The starting design is an antibody Fv modelled against a two-component system response regulator from Cyanophyceae.

Target sequence: MSNLVSKSFLLLVEDSDEDFTAFLRFSQPFLKEHSVKRCRNGEETIQFLERVETAPYSDISRFPTVIILDLNLSGVDGREILIRIQENPQWQKIPTLIFSSSNDPRDINFCYQHGAKSYILKPMDISHLKKTIQMLWEYWFNIVVLPSK

Starting design: VH: QVQLVQSGAEVKKPGSSVKVSCKASGGFFAPYAISWVRQAPGQGLEWMGGILPVLDTTNYAQKFQGRVTITADESTSTAYMELSSLRSEDTAVYYCARQYTEFIKPPFADGSYIDIWGQGTTVTVSS VL: QSALTQPASVSASPGQSITISCTGTSSDIGGGYSVSWYQQHPGKAPKLLIFDVSNRPSGVSHRFSGSKSGNTASLTISGLQAEDEADYYCSSVDNNNRLVFGTGTKVTVL

Numbering runs sequentially along each chain, and binder residues carry a heavy-chain or light-chain label. CDR-H1 and CDR-H2 lie along the target's helical face from Asp17 to Gln28, while CDR-H3 meets its Val36–Lys37 strand and nearby hydrophobic residues. The light chain touches the periphery. All structures and binding effects here are computed, not measured. Each design is compared with the incumbent, the best so far.

## Design 1

Heavy-chain Lys105, in CDR-H3, only grazes the target around His34 and Ser35. Is p.Lys105Arg likely to harm binding?

No, it is predicted to be neutral, and the incumbent stays. Arginine reaches target Lys7, but the like charges may cancel any benefit.

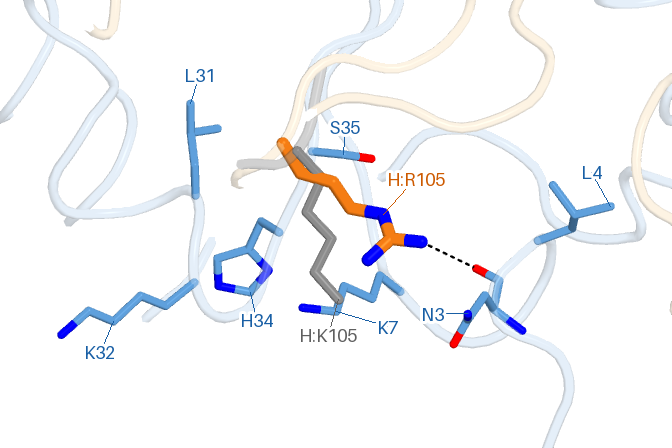
Heavy-chain p.Lys105Arg near target Lys7, His34 and Ser35, with the old side chain gray, the new one orange and target residues blue. These views use one predicted model apiece and draw its polar contacts as dashes; a bond that most other predictions lack is treated as absent in the text.

## Design 2

Heavy-chain Pro106 rests against target Leu31. What is the binding outcome of p.Pro106Ala?

A predicted improvement, making this the incumbent. Alanine keeps the contact and adds a backbone-to-backbone hydrogen bond with Leu31. Proline has no amide hydrogen to donate, which probably explains the gain. Heavy-chain Tyr32 meanwhile lets go of target Asp17.

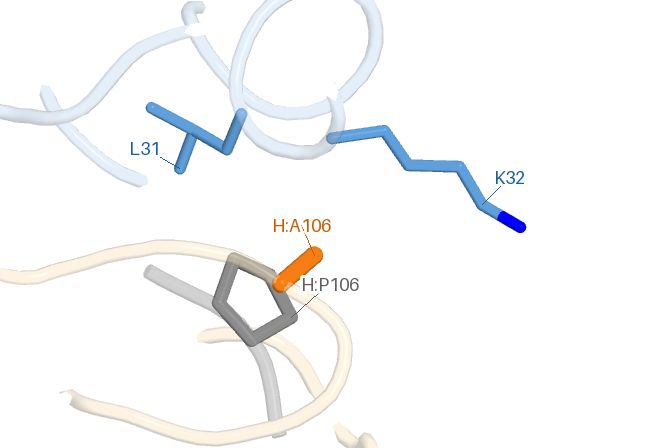
Heavy-chain p.Pro106Ala beside target Leu31 and Lys32.

## Design 3

Heavy-chain Tyr32, in CDR-H1, now just brushes target Arg40. How would affinity compare with p.Tyr32Phe?

Predicted affinity is roughly unchanged, so the incumbent stands. Phenylalanine makes the same glancing contact, suggesting that the hydroxyl contributes little.

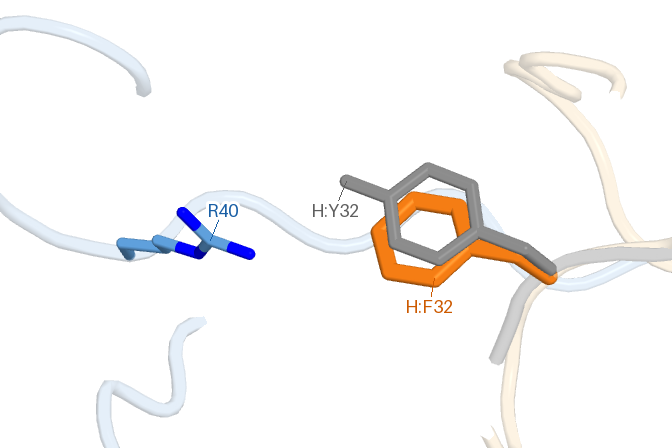
Heavy-chain p.Tyr32Phe with target Arg40.

## Design 4

Heavy-chain Pro31 touches target Phe20, and heavy-chain Lys105 touches Ser35. Heavy-chain Phe103 nestles among target Leu4, Val5, Phe9, Lys37 and Phe48. Is p.Pro31Phe + p.Phe103Thr + p.Lys105Trp likely to be harmful?

Yes, predicted binding is far worse, and the design is dropped. No reliable binding mode emerges. Small, polar threonine would plausibly underfill the hydrophobic site, but either new aromatic ring could share the blame.

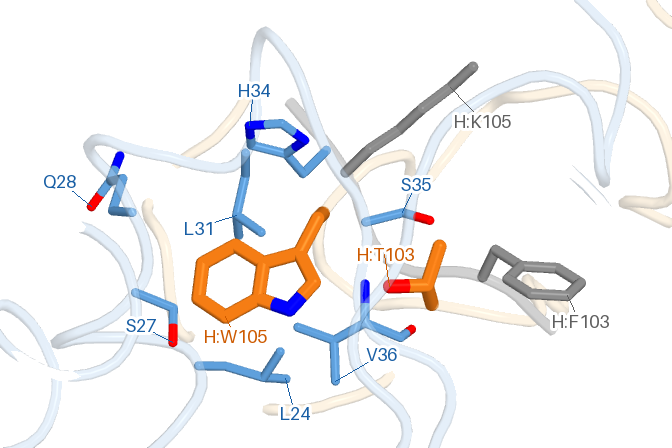
Heavy-chain p.Lys105Trp + p.Phe103Thr laid onto the incumbent's pose, near target Leu24, Leu31, Ser35 and Val36.

## Design 5

Heavy-chain Leu55 and Ile104 both contact target Leu24, and their backbones hydrogen-bond to Gln28 and Val36, respectively. Light-chain Tyr33 touches target Ser2. What follows from heavy-chain p.Leu55Val + p.Ile104Lys with light-chain p.Tyr33Asn?

A large predicted reduction in binding, so the incumbent remains. The binder cannot be placed with confidence. A charge against Leu24 and a shorter side chain beside it are plausible causes, though neither is tested alone.

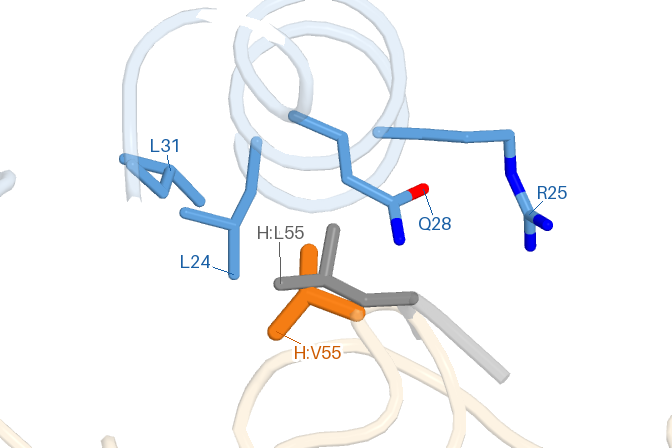
Heavy-chain p.Leu55Val with target Leu24, Arg25, Gln28 and Leu31.

## Design 6

Heavy-chain Glu102 forms salt bridges with target Lys37 and Arg51, while heavy-chain Lys105 and Asp110 touch Ser35 and Leu4, respectively. Imagine a version carrying p.Glu102Val + p.Lys105Gln + p.Asp110Asn. How would its affinity compare?

It is predicted to be far lower, and the design is discarded. Heavy-chain Gln105 hydrogen-bonds to the target's His34 backbone, and heavy-chain Asn110 to Asp59. However, the pose shifts, the salt bridges vanish and heavy-chain Ala106 loses its backbone bond. Together these losses probably outweigh the gains.

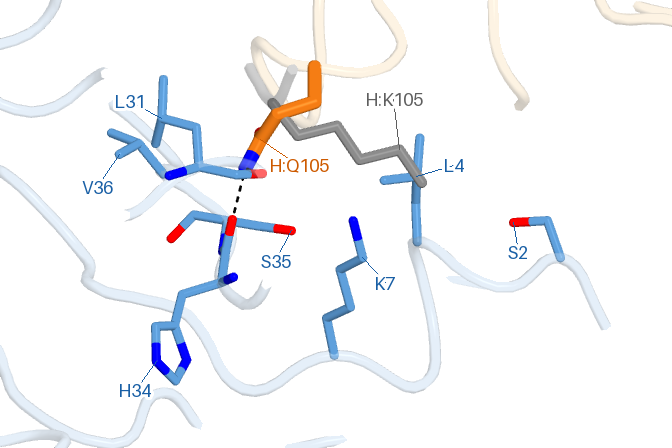
Heavy-chain p.Lys105Gln near target Leu31, His34 and Ser35.

## Design 7

Heavy-chain Tyr32 still only skims target Arg40. Is p.Tyr32Asn likely to hurt binding?

No, it is likely neutral, leaving the incumbent in place. Asparagine makes no lasting target contact, so the ring too appears dispensable.

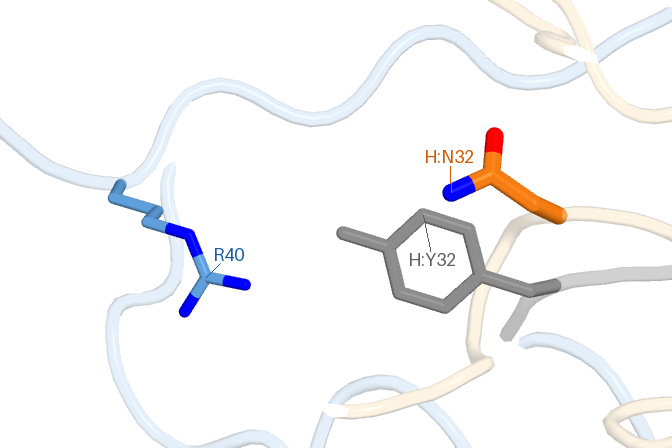
Heavy-chain p.Tyr32Asn with target Arg40.

## Design 8

Heavy-chain Val54, in CDR-H2, lies against target Thr21, Leu24 and Arg25. Heavy-chain Asp110 touches target Leu4, and light-chain Tyr33 touches Ser2. What comes of heavy-chain p.Val54Lys + p.Asp110Glu with light-chain p.Tyr33Val?

A predicted reduction in binding, so none is kept. In a shifted pose, heavy-chain Glu110 hydrogen-bonds to target Ser6 and light-chain Val33 meets Tyr57. Heavy-chain Lys54 retains only a backbone bond to Arg25, and heavy-chain Leu55 loses packing against Gln28 and Leu31. A looser hold on this helix may be responsible.

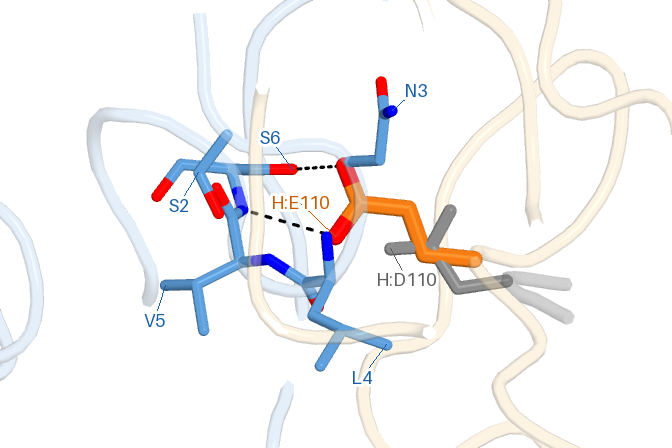
Heavy-chain p.Asp110Glu near target Leu4, Val5 and Ser6.

## Design 9

Heavy-chain Ile104 contacts target Leu24 and pairs with the Val36 backbone. How would a version differing only by p.Ile104Trp compare?

Its computed affinity is comparable, and the incumbent holds. Tryptophan preserves both interactions and also reaches target Phe20. The site seems to accept a larger hydrophobic group without rewarding it.

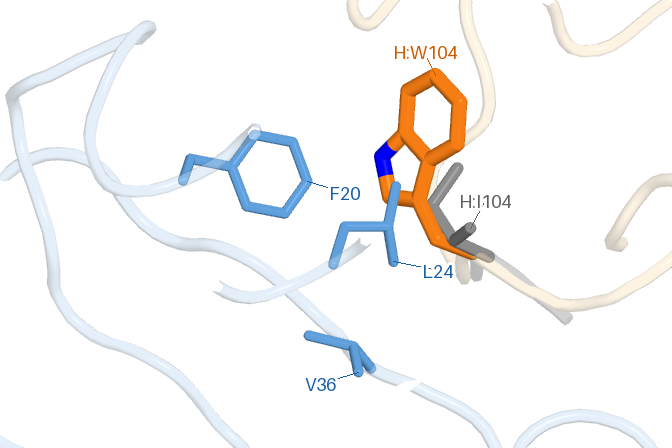
Heavy-chain p.Ile104Trp with target Phe20, Leu24 and Val36.

## Design 10

Heavy-chain Val54 sits by target Thr21, Leu24 and Arg25, its backbone bonded to the arginine. Is p.Val54Glu likely to be harmful?

No, the prediction is neutral, and valine stays. Glutamate keeps the Thr21 contact and backbone bond, but loses the other packing and forms no salt bridge. Valine's packing therefore seems inessential, and its loss alone is unlikely to explain design 8.

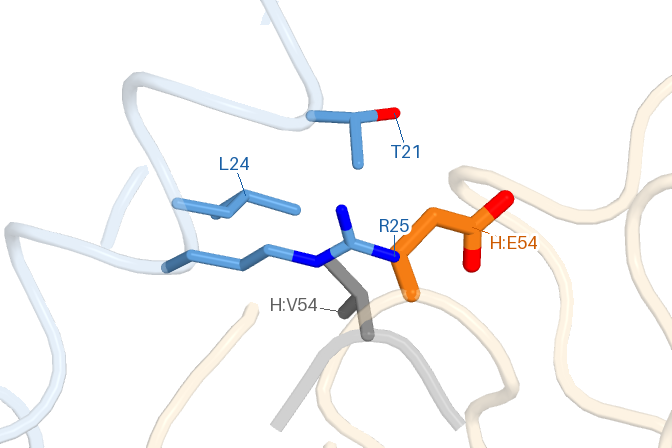
Heavy-chain p.Val54Glu with target Thr21, Leu24 and Arg25.

## Design 11

Heavy-chain Pro31 contacts only target Phe20. What does p.Pro31Ile do to binding?

It brings a predicted improvement and becomes the incumbent. Isoleucine spans target Asp17, Phe20 and Thr21, and heavy-chain Phe28 also gains contact with Thr21. Fuller coverage of the helix is the likely reason.

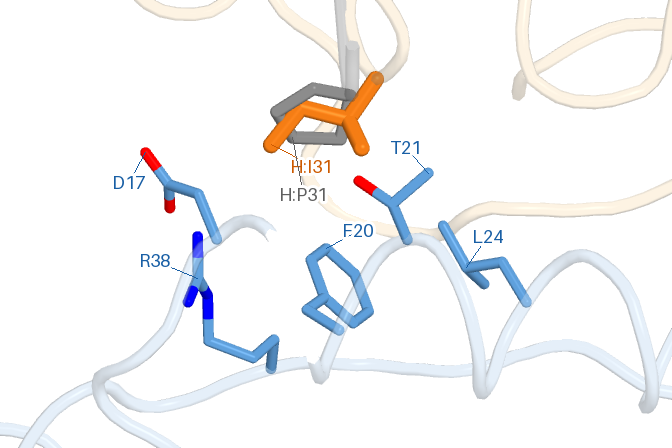
Heavy-chain p.Pro31Ile near target Asp17, Phe20 and Thr21.

## Design 12

In this incumbent, heavy-chain Lys105 leans on target Ser35. How would affinity compare with p.Lys105Arg now?

It is predicted to be about the same, so lysine remains. Arginine keeps both the charge and the Ser35 contact, apparently adding nothing useful.

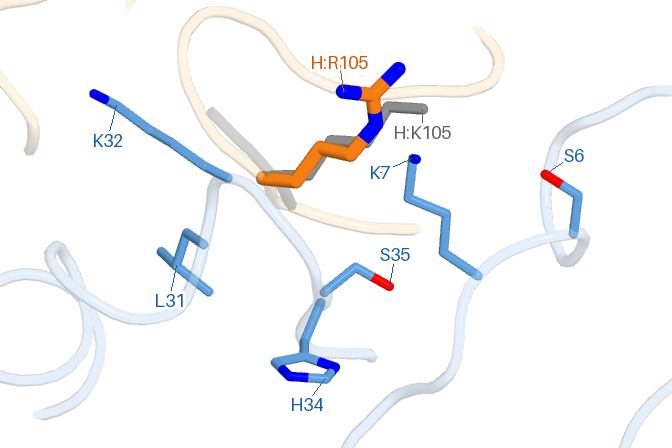
Heavy-chain p.Lys105Arg near target Lys7, His34 and Ser35.

## Design 13

Heavy-chain Ile31 covers target Asp17, Phe20 and Thr21, whereas heavy-chain Thr101 and light-chain Asn55 make no persistent target contact. Is heavy-chain p.Ile31Glu + p.Thr101Leu with light-chain p.Asn55Glu likely to be harmful?

No, it is likely beneficial, and all three enter the incumbent. The pose shifts and heavy-chain Phe28 leaves the helix. Heavy-chain Glu31 keeps the Phe20 contact and forms salt bridges with target Arg38 and Arg40. This charge pairing is the most visible explanation, though the other substitutions, still out of contact, could help indirectly.

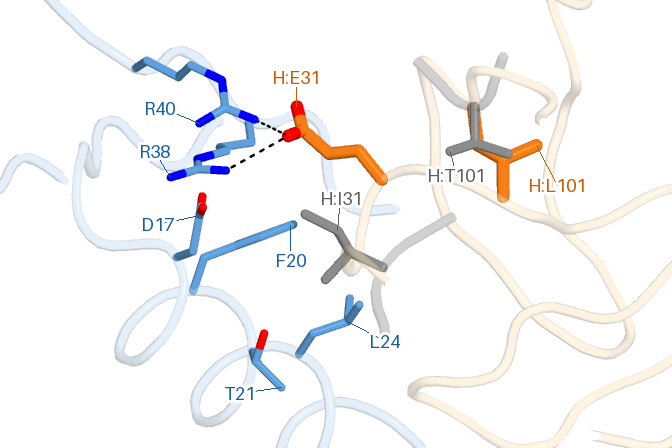
Heavy-chain p.Ile31Glu + p.Thr101Leu with target Phe20, Arg38 and Arg40.

## Design 14

Heavy-chain Glu102 pairs with target Lys37 and Arg51. Heavy-chain Thr57 grazes target Gln28, and light-chain Tyr33 contacts Leu4. What is the outcome of heavy-chain p.Thr57Gln + p.Glu102Phe with light-chain p.Tyr33Phe?

No meaningful shift in predicted binding, so the incumbent stays. The pose moves, and heavy-chain Phe102 trades the salt bridges for packing against target Lys37, Phe48 and Ile60. Heavy-chain Gln57 hydrogen-bonds to Gln28, and light-chain Asp52 pairs with Arg51, while light-chain Phe33 hardly engages. Gains and losses may simply balance.

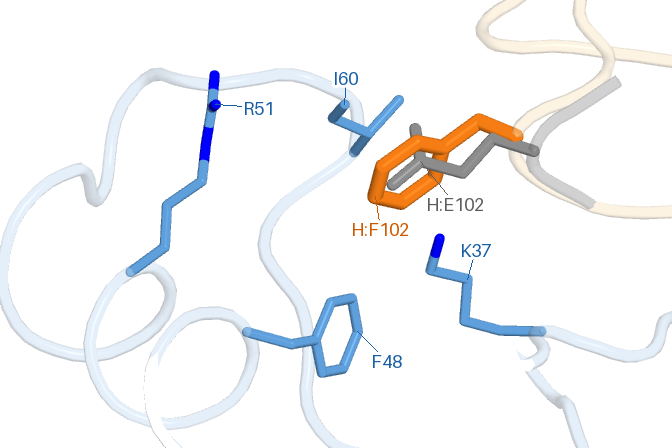
Heavy-chain p.Glu102Phe with target Lys37, Phe48, Arg51 and Ile60.

## The final design

Design 13 is the best overall, with a confidently modelled interface and predicted binding far better than the start. It carries heavy-chain p.Pro31Glu + p.Thr101Leu + p.Pro106Ala and light-chain p.Asn55Glu.

Final design: VH: QVQLVQSGAEVKKPGSSVKVSCKASGGFFAEYAISWVRQAPGQGLEWMGGILPVLDTTNYAQKFQGRVTITADESTSTAYMELSSLRSEDTAVYYCARQYLEFIKAPFADGSYIDIWGQGTTVTVSS VL: QSALTQPASVSASPGQSITISCTGTSSDIGGGYSVSWYQQHPGKAPKLLIFDVSERPSGVSHRFSGSKSGNTASLTISGLQAEDEADYYCSSVDNNNRLVFGTGTKVTVL

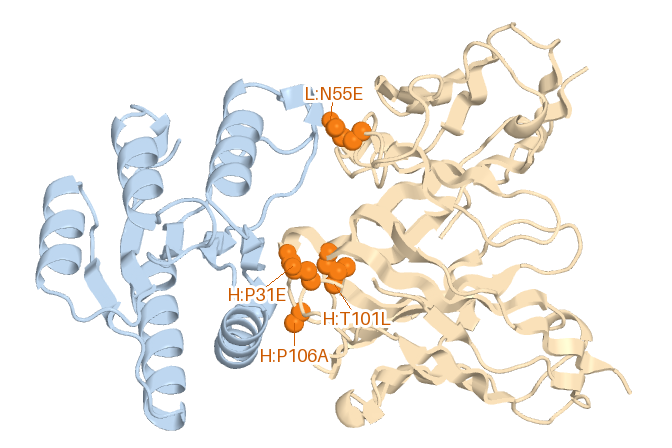
The final complex, with the target pale blue, the binder pale orange and side chains that differ from the start as orange spheres.

## What this target wants

The predictions favor a CDR-H3 that bonds to the target's backbone, at Val36 through heavy-chain position 104 and at Leu31 through position 106, where alanine beats proline. They favor hydrophobic side chains at heavy-chain Phe103, against target Phe9 and Phe48, and at heavy-chain Leu55 and Ile104, around Leu24. Designs that shrink these or add charge fare badly, although always alongside other substitutions.

Acidic residues suit the target's basic patches. Heavy-chain Glu31 faces Arg38 and Arg40, heavy-chain Glu74 faces Arg25, and heavy-chain Glu102 faces Lys37 and Arg51. Isoleucine also improves on proline at heavy-chain position 31, and phenylalanine at 102 is tolerated in one combination.

Heavy-chain positions 32, 54 and 105 accept the single substitutions tried, without predicted gain. Above all, the predictions argue against trading the hydrophobic contacts, salt bridges and backbone bonds for scattered hydrogen bonds at the rim.